Side-chain recognition between a minibinder and a TetR-like domain

The target is a TetR-like C-terminal domain-containing protein from Traorella massiliensis: MFYDFINKKCLNTDSPEEAFVYLLDSSVKNHELILKLMNSQKREQIEKLFVHATKTYLQALIENKVHDLSLNYSDVEVALNFYAFGISGLLLMYCQQKDLDTKILAKQICRFLPSQNQL

The starting design is a 94-residue minibinder: SEAIKIYKKYLKEFKAAAKEIVKKNKDKEEKEEKIDEIIDALGRILEKFEREIKKSNNPKAKRPLALLAFFFMFEGLIILAKLLAEIEEEEEEE

The two are predicted to dock like this:
């Protein structure tokens, strides 16, 4: 189910909204354990990994735009870091919560992704 | 798809590494060390994902791998949380 869903719904579109719904739903099921982990001494290590993965994903989303528009790479790097920290922080913060509206949050997060017409 | 095959491969690799770490470190005093080793394993596999993404010259091929690397981080977090619960249950039995 998960692999078929991801392949058919998420990987064939420019919008990962349904993929984020799935991830957030899975996180809600484990929110107590995630909260415990994120209140531990390992919080910073986990946050760094999430920022890194988010930044890698954002880089893949905007690669064509940076090249095609001849954007200043220093400005792009600052923007990538800004979005990577922001999106990672929001995801990790909300994954700790019990009463999360996963569909609304997924839609809100996708609005901040630079894959559409944003820089 | 090729991207999903790579995801399945690395998820299996992470699960195997995590189980081995939990198995070899049974001392209660080493709980934090087990967590550190599992987090390190997660990071190393993420680096493998990154190398797969860099091998692709087609941006449309990169997006699926990059999204799945991000999903891997989420799934890895959930697996880590569940392994911690299992470690704590074993400690309570003693």
């Amino acid at each position: 189910m998960f692999y078929d869903f991801i392949n058919k719904k998420c990987l064939n579109t420019d919008s990962p909204e349904e993929a984020f719904v799935y991830l957030l739903d899975s996180s809600v099921k484990n929110h107590e354990l995630i909260l415990k982990l994120m209140n531990s001494q390992k919080r910073e290590q986990i946050e760094k990994l999430f920022v890194h993965a988010t930044k890698t994903y954002l880089q893949a989303l905007i690669e064509n735009k940076v090249h095609d528009l001849s954007l200043n790479y220093s400005d792009v790097e600052v923007a990538l870091n800004f979005y990577a920290f922001g999106i990672s922080g929001l995801l990790l913060m909300y994954c700790q919560q019990k009463d999360l509206d996963t569909k609304i949050l997924a839609k809100q997060i996708c609005r901040f992704l630079p894959s559409q017409n944003q820089l | 798809s090729e991207a999903i095959k790579i995801y399945k491969k690395y998820l299996k690799e992470f699960k195997a590494a995590a189980k081995e770490i939990v198995k070899k470190n049974k001392d209660k005093e080493e709980k934090e060390e087990k967590i550190d080793e599992i987090i390190d394993a997660l990071g190393r596999i993420l680096e493998k994902f990154e190398r797969e993404i860099k091998k692709s010259n087609n941006p449309k091929a990169k997006r699926p791998l990059a999204l799945l690397a991000f999903f891997f981080m989420f799934e890895g977090l959930i697996i880590l949380a569940k392994l911690l619960a299992e470690i704590e249950e074993e400690e309570e039995e003693e």

The site is a largely helical surface. Its hydrophobic middle includes target F20, L23, L49, F50, A53 and Y57. Around this lie an aromatic patch at F2 and Y3, a loop around C10 to S15, and charged residues such as K36, K42 and E63. The binder lays its third helix across the middle, while its first two helices reach the margins.

All structures and binding effects described here are computed, not measured. Each trial makes several swaps in the binder and is compared with the baseline, the best design up to that point.

Trial 1. Given K8→R/R63→W/A66→P, the model expects weaker binding. Binder R8 meets target Y3 as the lysine did. W63 leaves target A60 and L61 for the C10 to P16 stretch, exchanging a backbone hydrogen bond to L61 for bonds to T13 and D14. P66 adds contact with target A60, but proline lacks the amide hydrogen that a helix needs. Distortion may explain why nearby binder P59 and K62 lose their grip.

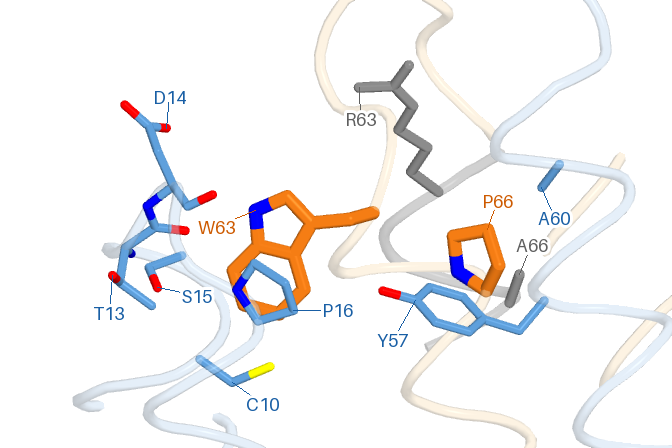
R63→W and A66→P near target C10, T13 to P16, Y57 and A60, with old side chains gray, new ones orange and target residues blue. Dashes in these pictures mark polar contacts in a single prediction; a bond that most other predictions lack is treated as absent in the text.

Trial 2. The variant A66→L/M73→I/L80→Y brings a large predicted loss of affinity. In the baseline, binder A66 rests on target Y57, M73 on L49, F50 and A53, and L80 on L37. The variant cannot be placed reliably, so its contacts are unknown. Added bulk and branching along one helix may prevent it from seating.

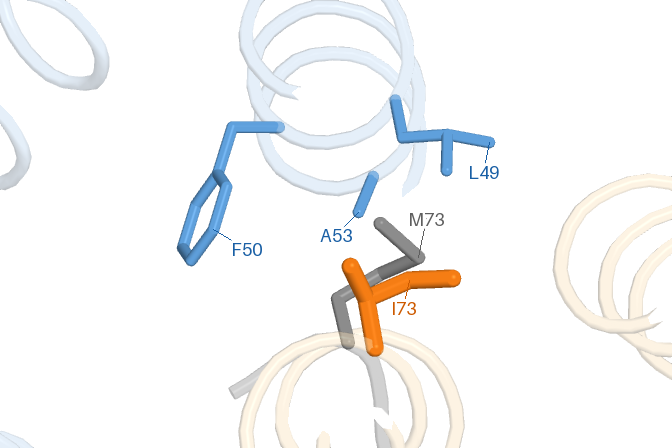
M73→I beside target L49, F50 and A53.

Trial 3. Carrying S1→T/I4→N/I35→V, the binder is predicted to attach less firmly. T1 gives up the serine's hydrogen bond to target N7. N4 supplies one, but loses the isoleucine's contacts with target Y3 and L11, while V35 still meets target K42. Less hydrophobic cover at the margins is a possible cause, though the swaps cannot be separated.

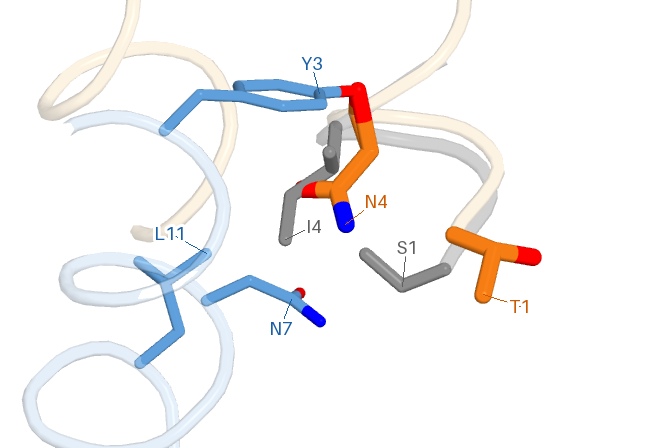
I4→N and S1→T near target Y3, N7 and L11.

Trial 4. Between I35→W/E50→L/A81→W and the baseline, the predicted advantage goes to the baseline. W35 shifts from target K42 to L37, and the salt bridge from binder E32 to K42 disappears. L50 replaces a hydrogen bond to target H52 with nonpolar contact on H52 and T56. W81 reaches target K36 as well as L33. The large indole rings may unsettle this end of the interface.

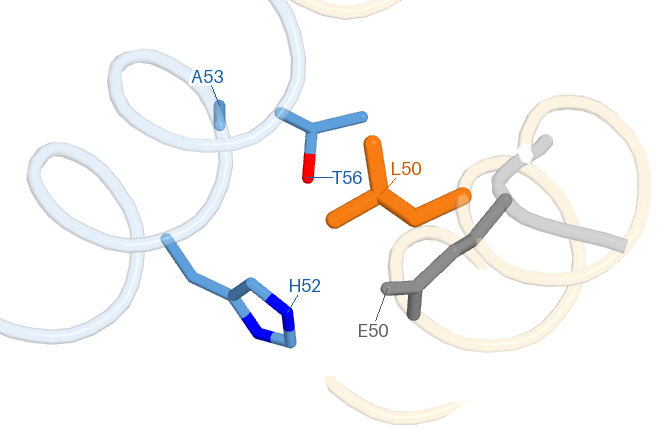
E50→L near target H52, A53 and T56.

Trial 5. Here L67→I/F71→M/F74→L is examined, and predicted binding is diminished. I67 adds target C10 to its contact with Y57, and M71 keeps the phenylalanine's partners while adding target Y22. L74 retains target L23 but no longer reaches F50, L91 or C95. Shallower packing could contribute, but the changes are mixed and identify no single cause.

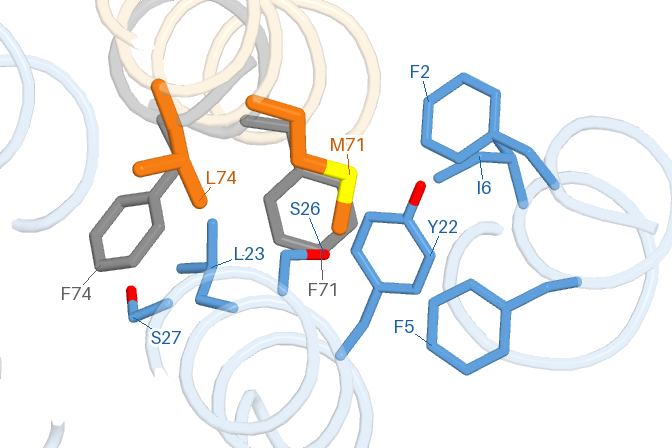
F71→M and F74→L among target F2, F5, I6, Y22, L23, S26 and S27.

Trial 6. Given L67→A/F74→N/A81→G, the model expects essentially unaltered binding. A67 still meets target Y57, and G81 only grazes target L33 and L37. N74 also gives up the deeper hydrophobic contacts, but its amide hydrogen-bonds to target S26 and S27. These hydroxyls may allow a polar side chain to compensate for the missing ring.

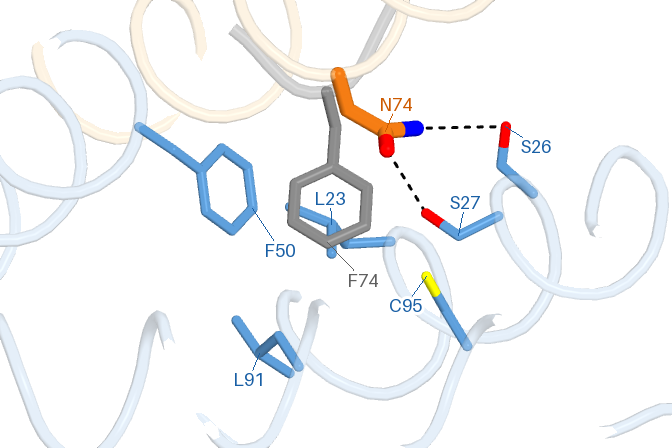
F74→N with target L23, S26, S27, F50, L91 and C95.

Trial 7. The variant L42→V/L46→N/P59→H yields predicted affinity on a par with the baseline. V42 stays against target L49, and H59 against target N64. N46 withdraws from target H52 and A53, which suggests that the leucine contributed little there.

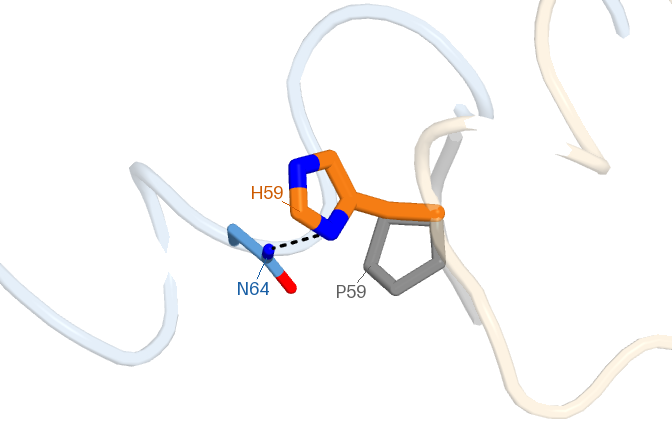
P59→H beside target N64.

Trial 8. Carrying K8→M/E50→T/E88→T, the binder is expected to attach about as firmly. M8 keeps contact with target Y3. The T50 hydroxyl preserves the hydrogen bond to target H52, which binder E47 now also engages. T88 forfeits the salt bridge to target K36, plausibly a small cost where water competes for both charges.

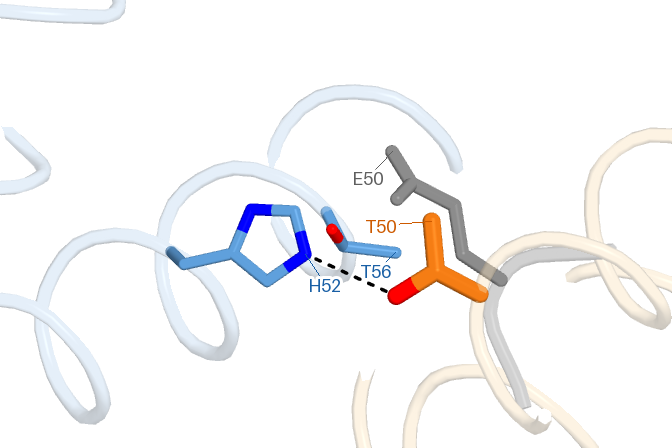
E50→T near target H52 and T56.

Trial 9. Between I78→L/A81→G/L84→I and the baseline, the predicted advantage goes to the variant. L78 moves from target S26 to N30, G81 loosens contact with target L33, and I84 settles against target K36, where the leucine only skimmed L37. Farther along, binder L67, L68 and F70 gain target C10, I6 and Y57, respectively, although some central contacts lapse. The helix may be reseating more favorably. G81 also appeared in the level result of trial 6, so it cannot take the credit alone. All three swaps enter the baseline.

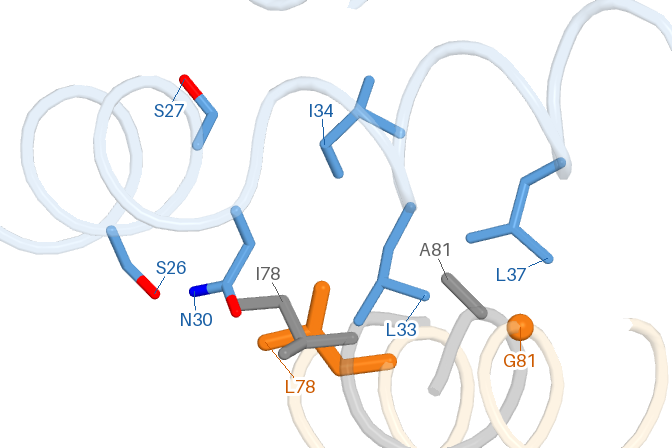
I78→L and A81→G near target S26, S27, N30, L33, I34 and L37.

Trial 10. Here L46→H/L67→K/F71→I is examined, and predicted binding is enhanced. H46 rests on target A53, which the baseline's leucine only brushes. I71 keeps target F2 and I6, exchanging A19 and Y22 for F5. K67 lies along target C10, A19 and Y57 and hydrogen-bonds to the backbone of C10, T13 and S15, as well as to T13 itself. Lysine suits such a site because its hydrocarbon stem can pack while its ammonium tip satisfies loop carbonyls. This is a plausible source of the gain, though it is not isolated. All three swaps are carried forward.

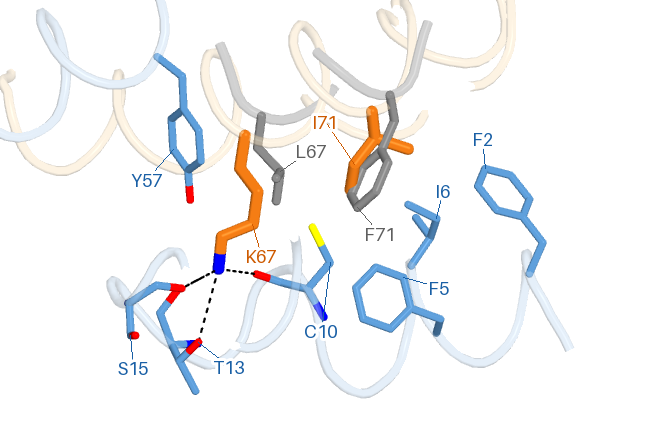
L67→K and F71→I among target F2, F5, I6, C10, T13, S15 and Y57.

Trial 11. Given K8→V/K62→H/L68→W, the model expects much the same binding. V8 falls away from target Y3, and H62 replaces a salt bridge to target E63 with a hydrogen bond. W68 keeps target L11 but loses I6 and C10. The site appears to tolerate the larger hydrophobe without rewarding it.

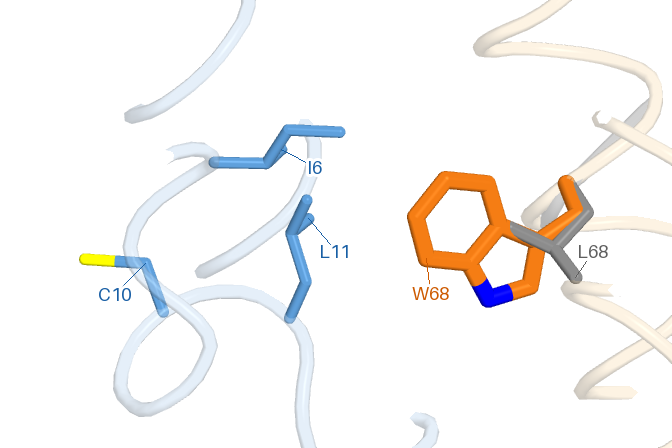
L68→W near target I6, C10 and L11.

Trial 12. The variant E50→W/K62→E/E88→I shows no clear change in predicted affinity. W50 trades hydrogen bonds to target H52 and T56 for packing against T56 and A60, and I88 lets go of target K36. E62 puts a negative charge near target E63, but binder K54 now forms a salt bridge with E63, perhaps offsetting the repulsion.

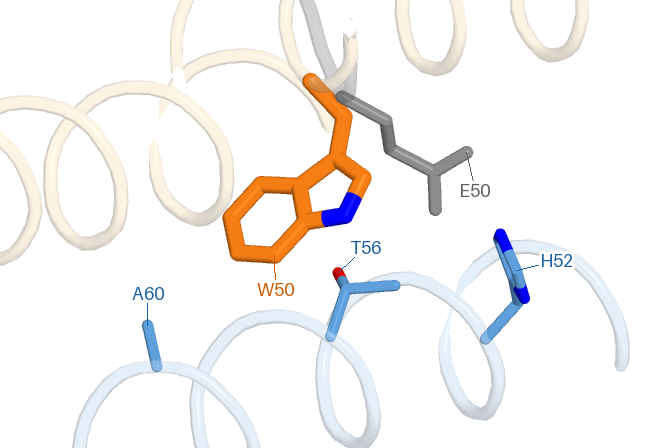
E50→W near target H52, T56 and A60.

Trial 13. Carrying A66→L/L68→I/F70→H, the binder is predicted to hold less firmly. L66 fits only loosely against target Y57, and I68 loses target C10. H70 gains a hydrogen bond to target T54 but abandons A19, F20 and L23. A polar ring probably suits this hydrophobic hollow poorly. L66, also present in trial 2, is another suspect.

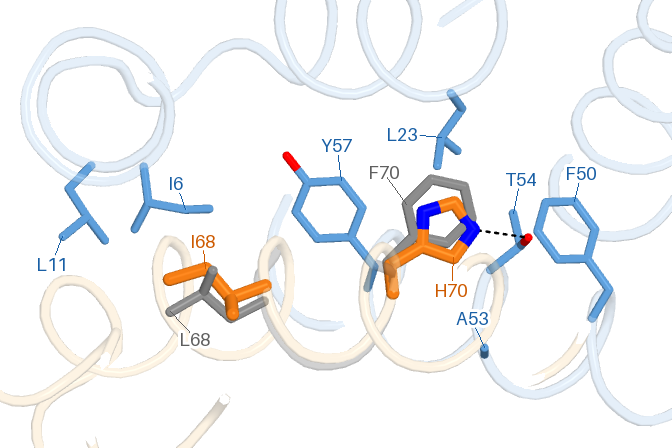
F70→H and L68→I with target I6, L11, L23, F50, A53, T54 and Y57.

Trial 14. Between Y7→I/I39→Y/R63→W and the baseline, the prediction favors the baseline. I7 keeps target F2, while Y39 leaves target K42 for L49 and a backbone hydrogen bond to Q45. W63 spreads over more of the target but loses the arginine's salt bridge to D14 and backbone bond to L61. As in trial 1, binder P59 and K62 disengage, suggesting that the indole disturbs its neighbors.

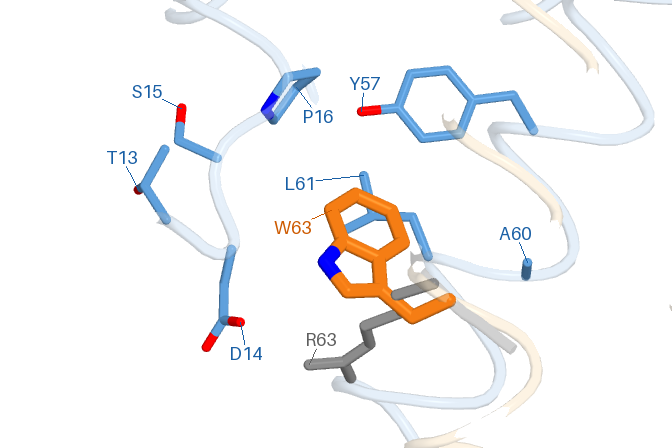
R63→W near target T13 to P16, Y57, A60 and L61.

Trial 15. Here I4→R/A66→V/A85→G is examined, and predicted binding is largely unaffected. R4 releases target I6, N7 and L11, which weakens the case for blaming position 4 alone in trial 3. V66 adds target A60 to its contact with Y57, so modest growth seems tolerable there. G85, like the alanine, hardly reaches target K36.

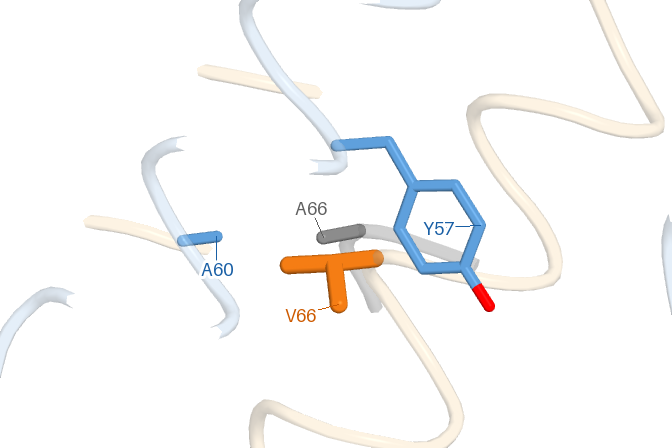
A66→V beside target Y57 and A60.

Trial 16. Given Y7→Q/M73→P/F74→L, the model expects diminished binding. Q7 loses target F2, and L74 exchanges target Y22 and S26 for F50 while keeping L23. P73 has the same partners as the methionine, target L49, F50 and A53. A proline in mid-helix may nevertheless strain the backbone in a way that contacts do not reveal.

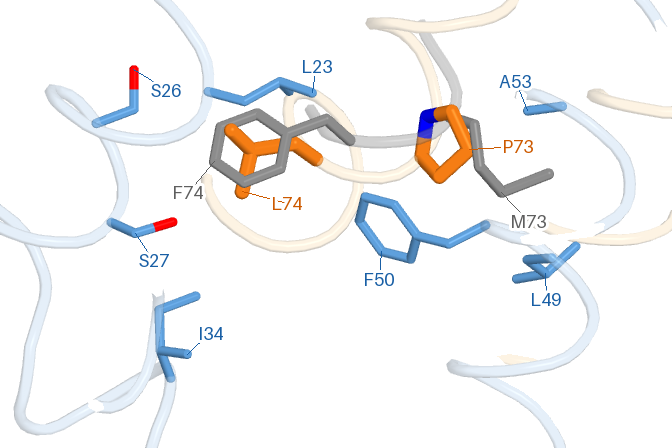
F74→L and M73→P near target L23, S26, S27, I34, L49, F50 and A53.

Trial 17. The variant K67→E/L68→N/L78→G brings a predicted loss of affinity. E67 still lies against target A19 and Y57, but a carboxylate cannot donate hydrogen bonds to carbonyls, and the links to the target loop vanish. N68 leaves target I6, C10 and L11, and G78 loses target L33. Polar anchoring and hydrophobic cover go together, and either may account for the decline.

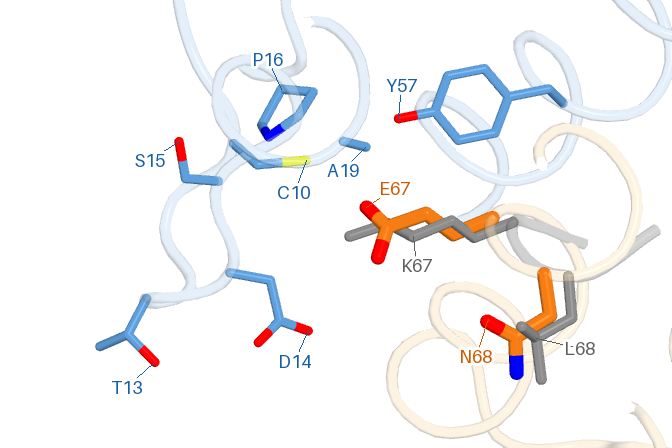
K67→E and L68→N near target C10, T13 to P16, A19 and Y57.

Trial 18. Carrying D36→E/F70→L/F74→L, the binder is predicted to attach with similar firmness. E36 preserves the salt bridge to target K42. L70 loses target A19 and F20 but, unlike the histidine, keeps L23, and L74 meets target L23 and F50. Nonpolar character thus seems more important than aromaticity at position 70, and L74 alone is unlikely to explain trial 16.

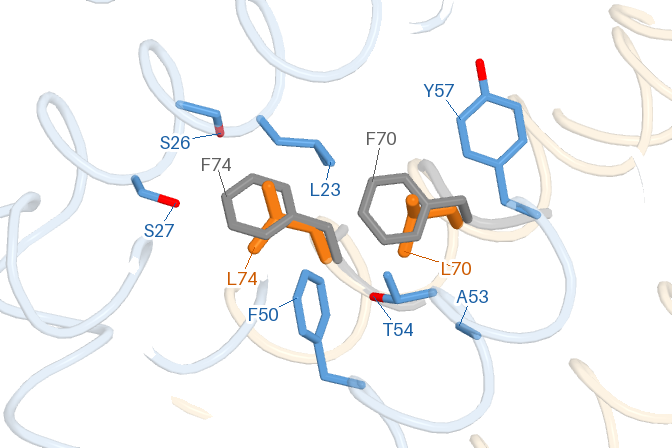
F70→L and F74→L among target L23, S26, S27, F50, A53, T54 and Y57.

The best design overall comes from trial 10 and carries L46→H/L67→K/F71→I/I78→L/A81→G/L84→I. Its modelled interface is confident, and its predicted binding is far better than that of the starting design.

Its sequence is: SEAIKIYKKYLKEFKAAAKEIVKKNKDKEEKEEKIDEIIDALGRIHEKFEREIKKSNNPKAKRPLAKLAFIFMFEGLLILGKLIAEIEEEEEEE

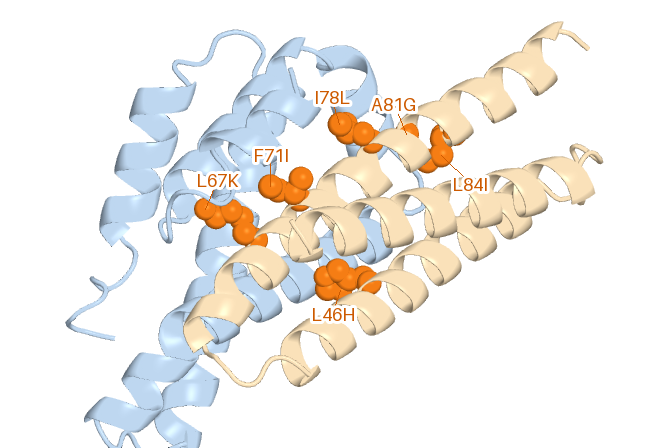
The whole final complex, with the target pale blue, the binder pale orange and side chains that differ from the start as orange spheres.

For this target, the predictions favor an unbroken third helix with a hydrophobic face. Binder position 70 suits phenylalanine or leucine over target L23, F50 and Y57, flanked by methionine at 73 and leucine at 77. Nonpolar residues at 68 and 71 cover the patch around target I6, while 74 can be hydrophobic or hydrogen-bond to the nearby serines. At the target loop, the favored residues are lysine at 67, donating to the backbone, and arginine at 63, pairing with D14. A small side chain suits 66, and L78, G81 and I84 are favored as a set. Marginal positions such as 8, 50, 62 and 88 accept varied chemistry.

Because swaps always come in groups, the cautions are inferences. The predictions disfavor designs with proline in the third helix, leucine at 66, tryptophan at 63, histidine at 70, or glutamate at 67 combined with reduced hydrophobic cover along that helix.